The target is a cupin type-1 domain-containing protein from Verticillium: MEPAPTPPPSADAQHYPKHFPNMLKSYRPSDHDAFRRVLWTGLHSQLTTITVPEGGNMVEDIQSADQTITITTGSALAQVGSRNSPRQQALRAGDMLTVPAGAPCELVNTGPMPLGVLLVTSW

The starting binder is an antibody Fv: VH: QVQLVQSGAEVKKPGASVKVSCKASGYTFTKYYIEWVRQAPRQGLEWMGEITPKDGSTRLNQKFKDRVTMTRDTSTSTVYMELSSLRSEDTAVYYCARSNLILRLYYWGQGTLVTVSS VL: DIVMTQTPLSLSVTPGQPASISCRSSQSLVNKDGFNSLYWYLHKPGQPPQLLIYEASNRFSGVPDRFSGSGSGTDFTLKISRVEAEDVGVYYCMQTWEDPDTFGGGTKVEIK

The predicted pose of the binder on its target:
Amino acid sequence: MEPAPTPPPSADAQHYPKHFPNMLKSYRPSDHDAFRRVLWTGLHSQLTTITVPEGGNMVEDIQSADQTITITTGSALAQVGSRNSPRQQALRAGDMLTVPAGAPCELVNTGPMPLGVLLVTSW
Amino acid sequence: QVQLVQSGAEVKKPGASVKVSCKASGYTFTKYYIEWVRQAPRQGLEWMGEITPKDGSTRLNQKFKDRVTMTRDTSTSTVYMELSSLRSEDTAVYYCARSNLILRLYYWGQGTLVTVSS
Amino acid sequence: DIVMTQTPLSLSVTPGQPASISCRSSQSLVNKDGFNSLYWYLHKPGQPPQLLIYEASNRFSGVPDRFSGSGSGTDFTLKISRVEAEDVGVYYCMQTWEDPDTFGGGTKVEIK
């Protein structure tokens, strides 16, 4: 499967499920700037891993897709929406946050270790 | 290793303009805001405004809105702040800094001294 | 514009002793979710300013745990539990509740 960063009109989608065992235990965030790796692209969704280093942030601004953000390791502070009326949420490993299409979103790594994030983009 | 490298010190006469550059490296330039803060001699910090490099939009302190222009060049990962109609009270060190929604002004350039002598 | 008032204007501190800096805003900075748009910076001689505390009480990465921020709404405090020589400089609070972002007048911390 050839993953893409934008929702394609893709015939690449396969009907077979893909299993990702032990994602919360086996995932190891790197010490680099936030890195993205697309794991799977379906017809209407994409699964991406993101690693956010200590002192770093993850910025998402996807106009055409909803986002489901799951924290796999570490802790974060999230802000969804504009600066003046944003909703802020503290997140820990195991927590999940949904972000509607078009809403700006920032996650800040508030912990001393790299922050692990699973992102599902849905369109 | 986020870096913001600013252009060198400038000496200007009243009425002139100055354009300070801030070259970003070590991160995805278009994902973060750049803000400008200045400090006049023996004074506190003063926010001048912010640019969004992705689309070039700005939020400017109304105090400077008629005299300040902020632009960017995504091909060189550089932002610019131009201050026109300079006065002696514009003598200051001008800083650029990287920001986002939560983390504000957390990586700074080295500062650019602008001296306006009458 | 939101006015940020810092007290004291200066502190002279014996090394190892605590310091406390107050910041008061002319308007509430707390949002509906309980977060405060309040930041603390340190401007050391010869260096650009550096972020210490974001959102009133969170230490930025690499900031020693002797620094702590507290407060909500209009009254905020930065505490240094044991002042060290490297802590010398001018401390600023900043609000980001509304444009323009504004700083307090600064608190100069010196070693006795």
């Amino acid at each position: 499967m050839e993953p893409a960063p934008t929702p394609p009109p893709s015939a690449d989608a396969q009907h077979y499920p893909k299993h990702f065992p032990n994602m919360l235990k086996s995932y190891r965030p790197s010490d680099h700037d936030a890195f993205r790796r697309v794991l799977w692209t379906g017809l209407h969704s994409q699964l991406t891993t993101i690693t956010v280093p200590e002192g770093g942030n993850m910025v998402e601004d996807i106009q055409s897709a909803d986002q489901t953000i799951t924290i796999t390791t570490g802790s974060a502070l999230a802000q969804v929406g504009s600066r003046n009326s944003p909703r802020q949420q503290a997140l820990r490993a195991g927590d999940m946050l949904t972000v509607p299409a078009g809403a700006p979103c920032e996650l800040v790594n508030t912990g001393p270790m790299p922050l692990g994030v699973l992102l599902v983009t849905s369109w | 290793q986020v870096q913001l490298v600013q252009s060198g010190a400038e000496v200007k006469k009243p009425g002139a303009s100055v354009k300070v550059s801030c070259k970003a490296s070590g991160y995805t330039f278009t994902k973060y805001y750049i803000e400008w803060v200045r400090q006049a001699p023996r004074q506190g910090l003063e926010w001048m405004g912010e640019i969004t490099p992705k689309d070039g939009s700005t939020r400017l302190n109304q105090k400077f809105k008629d005299r300040v222009t902020m632009t960017r060049d995504t091909s060189t990962s550089t932002v610019y702040m131009e201050l026109s109609s300079l006065r002696s009270e514009d003598t200051a060190v001008y800083y650029c800094a990287r920001s986002n929604l939560i983390l504000r002004l957390y990586y700074w350039g080295q500062g650019t001294l602008v001296t306006v002598s009458s | 514009d939101i006015v940020m008032t810092q007290t004291p204007l200066s502190l002279s501190v014996t090394p190892g002793q605590p310091a406390s800096i107050s910041c008061r805003s002319s308007q509430s900075l707390v949002n509906k979710d309980g977060f405060n748009s309040l930041y603390w910076y340190l401007h050391k001689p010869g260096q650009p300013p550096q972020l210490l505390i974001y959102e009133a009480s969170n230490r930025f990465s690499g900031v020693p745990d002797r620094f702590s921020g507290s407060g909500s709404g209009t009254d905020f405090t930065l505490k240094i539990s044991r002042v060290e020589a490297e802590d010398v400089g001018v401390y600023y609070c900043m609000q980001t509740w509304e444009d323009p972002d504004t700083f307090g007048g600064g608190t100069k911390v010196e070693i006795k």

The site spans target strands, where hydrophobic L77, V59 and V108 mix with polar Q79, Q88 and E106, and loops carrying charged D61 and R83. Numbering runs sequentially along each chain. All structures and outcomes here are computed predictions, with no laboratory measurement behind them. Each trial modifies the current lead, initially the starting binder, and is compared with it.

Q: Heavy-chain L103 rests against target V108, while heavy-chain Y107 has no lasting target contact. What does L103F + Y107I do?

A: The variant is far inferior by the score, with no reliable binding geometry. Phenylalanine may crowd the interface, or isoleucine may support the loop poorly; the trial cannot separate these effects.

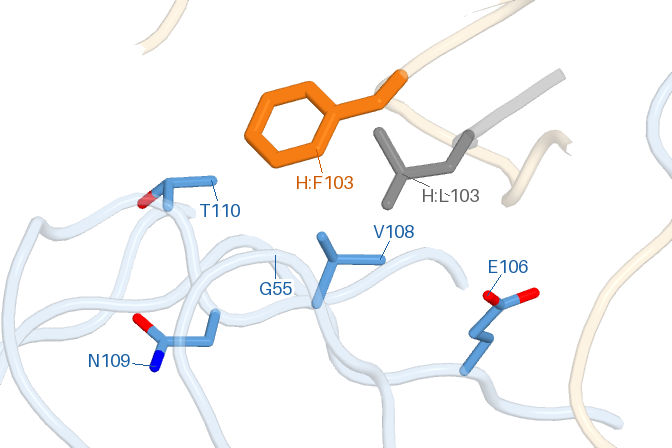
Heavy-chain L103F near target E106 and V108, with the old side chain gray, the new one orange and target residues blue. Dashes in these pictures mark polar contacts in a single prediction; only those that persist from model to model count as bonds in the text.

Q: Light-chain N31 only grazes target P86 and Q88. How does N31R fare?

A: The modelled interaction gets much weaker, and the antibody cannot be placed with confidence. A long, positive side chain may not fit here, though such faint original contacts explain little.

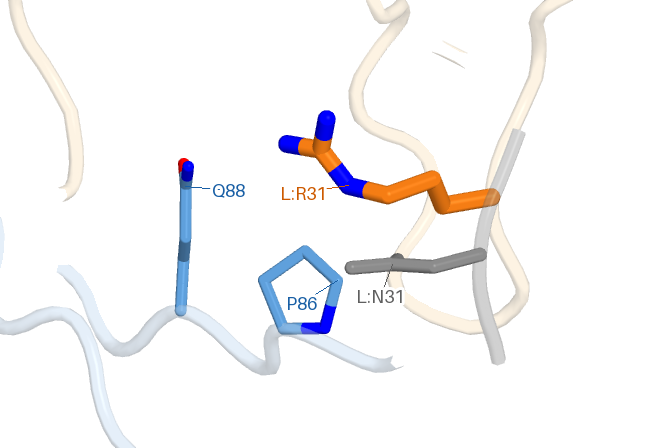
Light-chain N31R beside target P86 and Q88.

Q: Heavy-chain I102, in CDR-H3, nestles among target L77, A78, Q79, E106 and V108, with a backbone hydrogen bond to E106. What follows from I102N?

A: By the score it is far inferior, and no dependable complex emerges. Asparagine probably puts a polar amide where the strands favor a water-excluding hydrocarbon.

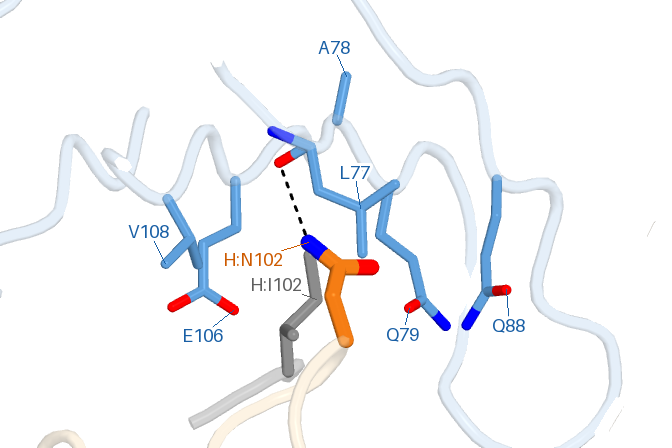
Heavy-chain I102N among target L77, Q79, E106 and V108.

Q: Light-chain N58, in CDR-L2, makes no consistent target contact. What happens with N58Y?

A: The modelled interaction gets stronger, and this becomes the current lead. Tyrosine reaches target L77 and T110, probably covering surface that asparagine is too short to reach. Light-chain E55 also gains contact with target L77, and light-chain N31 hydrogen-bonds to target Q88.

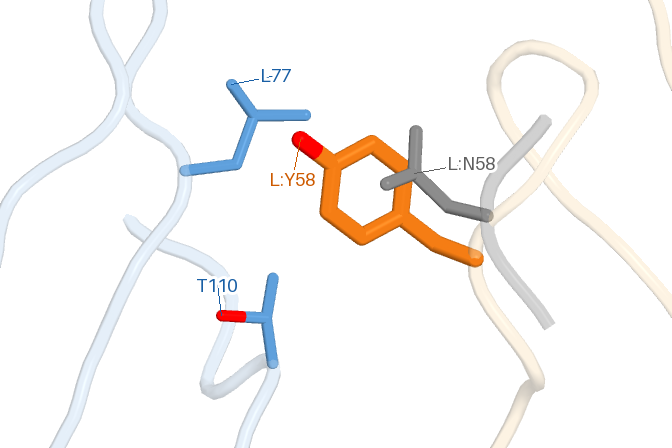
Light-chain N58Y beside target L77 and T110.

Q: Heavy-chain L103 now touches target N57 and V108, and light-chain N31 bonds to target Q88. What about heavy-chain L103N + light-chain N31Q?

A: This pair is far inferior by the score and leaves the binding geometry uncertain. Lost hydrophobic contact or a displaced amide could each be responsible.

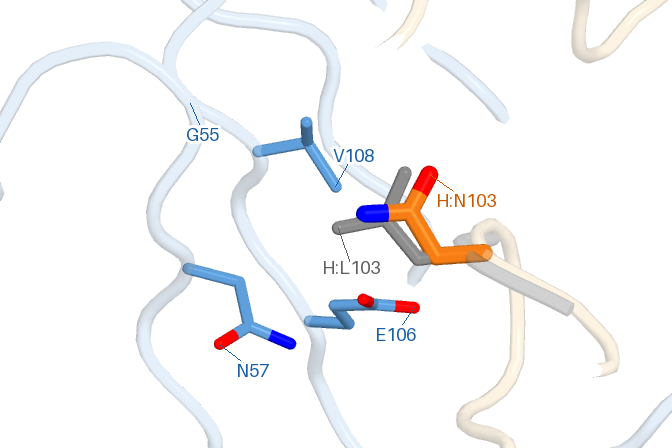
Heavy-chain L103N near target N57 and V108.

Q: Heavy-chain L101 lies against target Q79, P104, C105 and E106, with a backbone hydrogen bond to E106. How does L101V compare?

A: It is about level by the score, so leucine stays. Valine touches target Q79, R83 and E106. Elsewhere, contacts with target V59 disappear while others form with target N57, R87 and E54, perhaps balancing out.

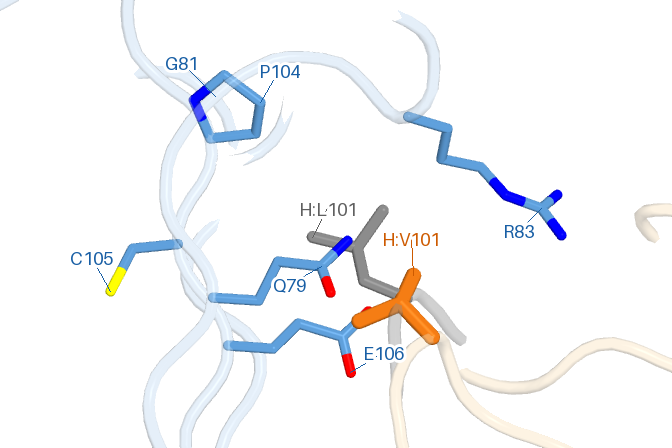
Heavy-chain L101V near target Q79, R83, P104 and E106.

Q: Light-chain E55 touches target L77 and hydrogen-bonds to target Q88. What does the charge reversal E55R do?

A: The modelled interaction hardly changes, and the replacement is not kept. Arginine still touches target L77 but bonds to target Q79, while light-chain N31 loses its bond to target Q88. The sign of the charge seems unimportant here.

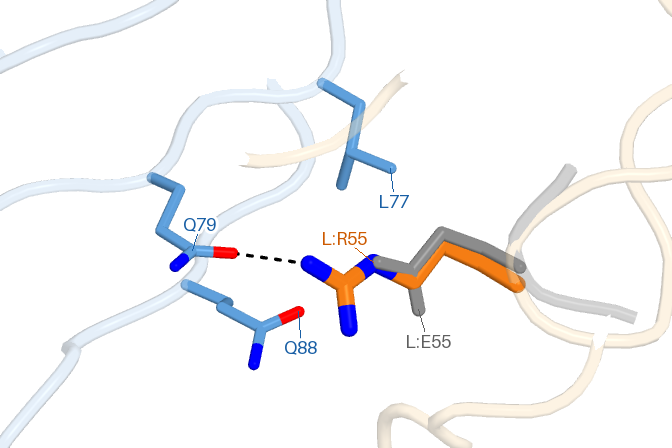
Light-chain E55R beside target L77, Q79 and Q88.

Q: Light-chain N31 bonds to target Q88, and light-chain F35 covers target L77, Q88 and Q89. What comes of N31H + F35E?

A: The modelled interaction gets much weaker, with no trustworthy placement. Putting a carboxylate against leucine is plausibly costly, although the histidine may contribute.

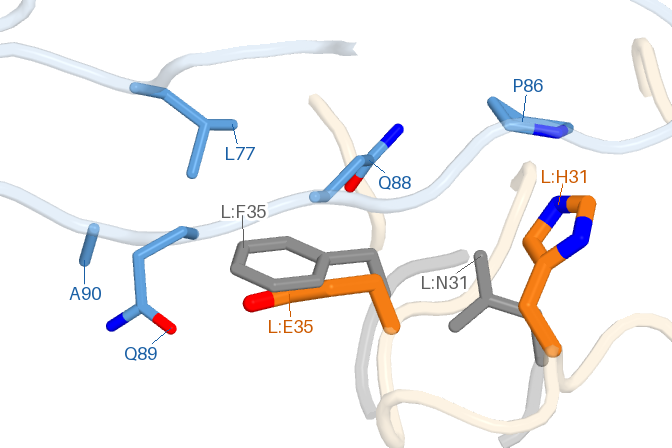
Light-chain N31H + F35E near target L77, P86, Q88 and Q89.

Q: Light-chain S61 touches target G55 and hydrogen-bonds to the backbone of target E54. How does S61T fare?

A: The score is essentially unchanged, and serine remains. Threonine keeps the contact without the hydrogen bond, suggesting that this bond matters little.

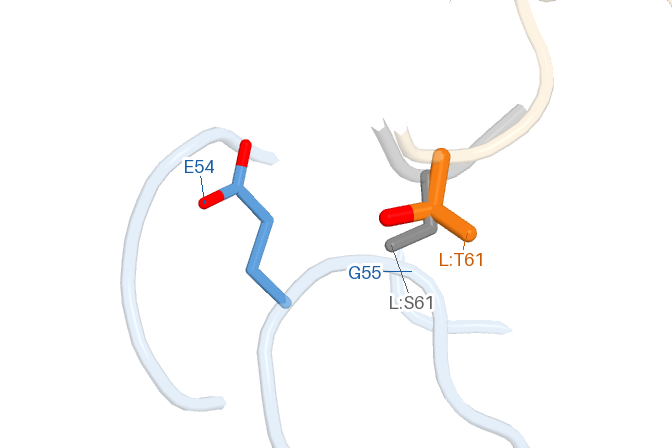
Light-chain S61T beside target E54 and G55.

Q: Heavy-chain K54 forms a salt bridge with target D61, and light-chain D33 bonds to the backbone of target Q88. What follows from heavy-chain K54P + light-chain D33A?

A: The result is far inferior by the score. Proline makes no lasting contact, alanine merely brushes target Q88, and light-chain Y58 leaves target L77. Either lost polar link could matter, as could proline's constraint on the backbone.

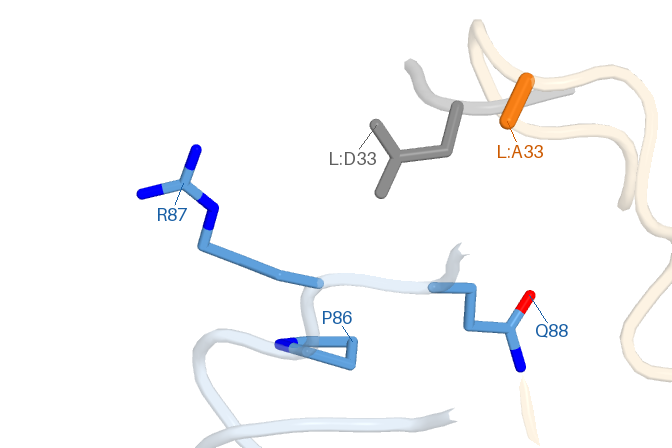
Light-chain D33A near target P86, R87 and Q88.

Q: Light-chain T96, in CDR-L3, has no persistent target contact in the current lead. What does T96G do?

A: It is superior by the score and is carried forward. Glycine makes no lasting contact either, but heavy-chain N100 gains a backbone hydrogen bond to target R83. Removing the side chain may let neighbouring loops settle differently.

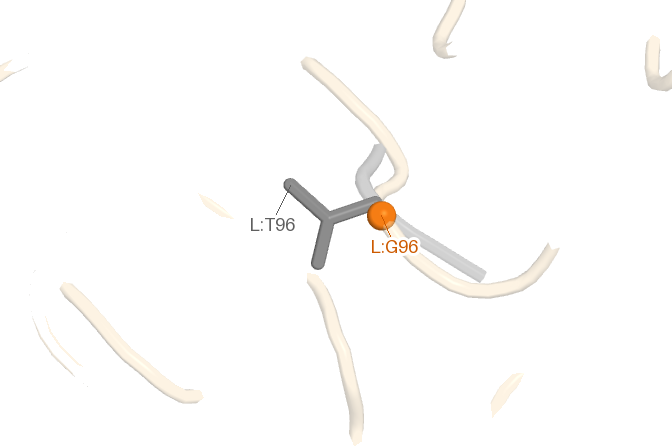
Light-chain T96G, with no target residue close enough to draw.

Q: Heavy-chain Y33 leans on target R83, and light-chain F35 on target L77, Q88 and Q89. How does heavy-chain Y33H + light-chain F35V compare?

A: The modelled interaction gets much weaker. Histidine loses steady contact, and valine retains only target Q88. Salt bridges from heavy-chain E50 to target R83 and light-chain D33 to target R87 vanish, as does the backbone bond from heavy-chain N100. One or both original rings may organize these neighbours.

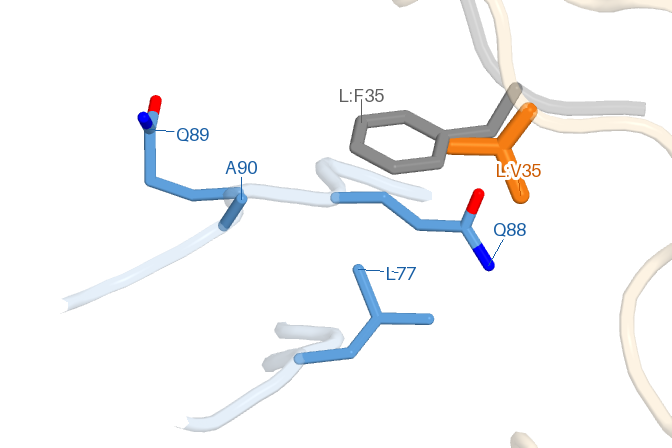
Light-chain F35V near target L77, Q88 and Q89.

Q: Heavy-chain N100 touches target V59 and E106, besides its backbone bond to target R83. What happens with N100S?

A: Serine is superior by the score and joins the current lead. It keeps the backbone bond and adds a hydrogen bond to target E106, which its small hydroxyl may suit. That apparently outweighs losing the heavy-chain K54 salt bridge and the contact of heavy-chain L101 with target Q79.

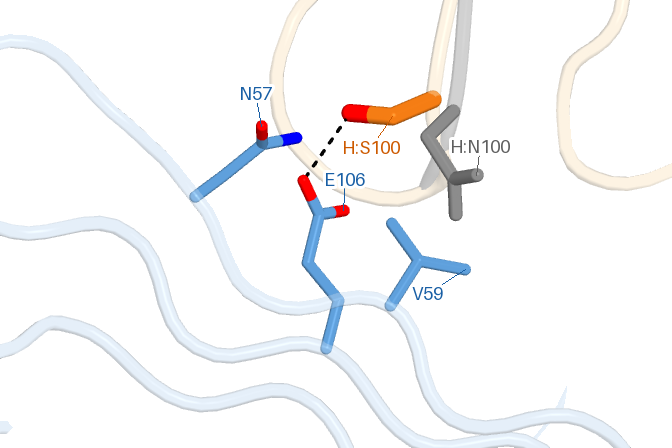
Heavy-chain N100S near target N57, V59 and E106.

Q: Heavy-chain K31 hydrogen-bonds to the backbone of target V59. What does K31R change?

A: The modelled interaction holds steady, so lysine stays. Arginine keeps the bond and adds a salt bridge to target D61, but repulsion from nearby target R36 may cancel the benefit.

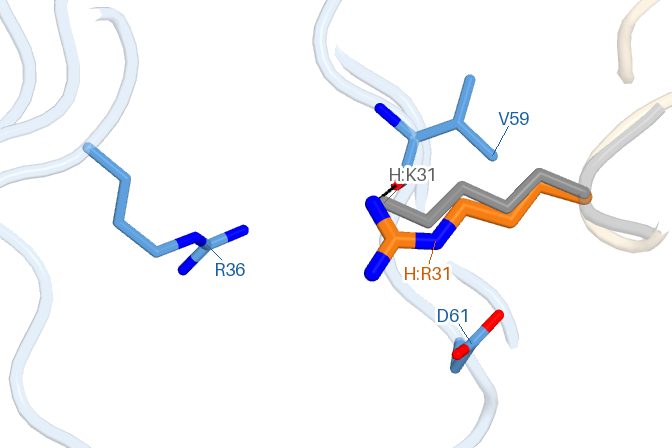
Heavy-chain K31R near target R36, V59 and D61.

Q: Heavy-chain Y106 hydrogen-bonds to target N57, while light-chain E55 touches target L77 and bonds to target Q88. What comes of heavy-chain Y106A + light-chain E55W?

A: The modelled interaction gets stronger, and both replacements are kept. Alanine has no lasting contact, while tryptophan spreads over target L77 and Q88. Heavy-chain Y32, K54 and L101 regain links to target N57, D61 and Q79, respectively. Heavy-chain S100 and I102 and light-chain Y54 lose theirs to target R83, L77 and V108, respectively. The broad ring may help, but neither replacement is tested alone.

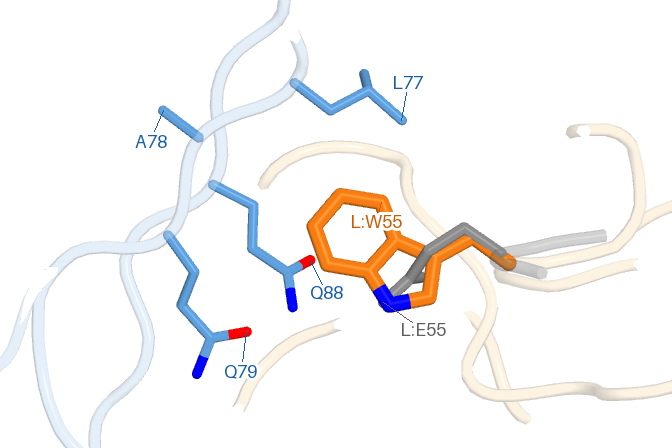
Light-chain E55W near target L77, Q79 and Q88.

Q: Light-chain S61 now touches just target G55. How does S61N fare?

A: The two are comparable by the score, and serine is retained. Asparagine makes the same contact, suggesting tolerance for small polar residues.

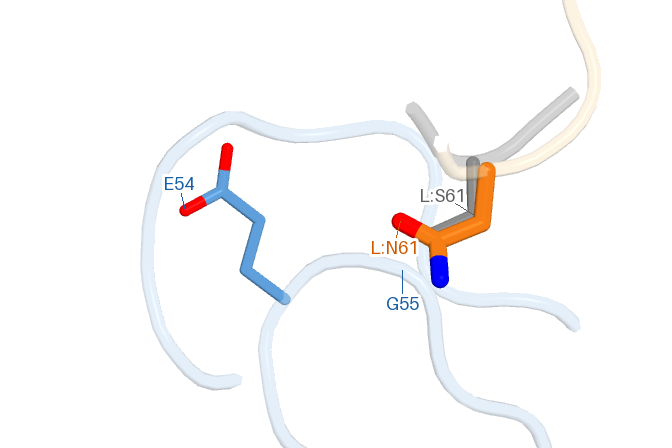
Light-chain S61N beside target E54 and G55.

The best design overall, far superior to the start by the score, carries heavy-chain N100S + Y106A and light-chain E55W + N58Y + T96G. Its interface is confidently predicted, and its sequence is: VH: QVQLVQSGAEVKKPGASVKVSCKASGYTFTKYYIEWVRQAPRQGLEWMGEITPKDGSTRLNQKFKDRVTMTRDTSTSTVYMELSSLRSEDTAVYYCARSSLILRLAYWGQGTLVTVSS VL: DIVMTQTPLSLSVTPGQPASISCRSSQSLVNKDGFNSLYWYLHKPGQPPQLLIYWASYRFSGVPDRFSGSGSGTDFTLKISRVEAEDVGVYYCMQGWEDPDTFGGGTKVEIK

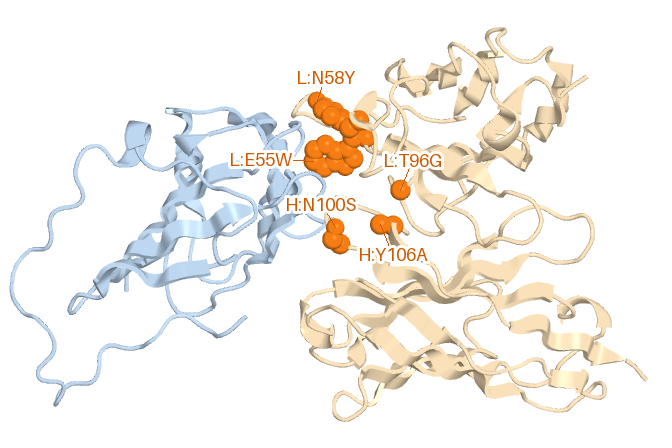
The whole final complex, with the target pale blue, the binder pale orange and side chains differing from the start as orange spheres.

The predictions favor a binder that lays hydrophobic heavy-chain residues 101 to 103 across the target strands, with backbone hydrogen bonds to target E106. Isoleucine at heavy-chain 102 has the clearest support, while 101 accepts leucine or valine. Aromatic rings at light-chain 35, 55 and 58 surround target L77, though only the ring at 58 is tested in isolation. Small residues are favored at heavy-chain 100, where serine bonds to target E106, and at light-chain 96, where glycine seems to help indirectly.

The predictions disfavor asparagine at heavy-chain 102 and arginine at light-chain 31. Less certainly, because the evidence comes from paired replacements, they favor keeping heavy-chain Y33 and L103, along with heavy-chain K54 and light-chain D33 opposite target D61 and R87. An added salt bridge beside a like charge, as at heavy-chain 31, brings no predicted gain.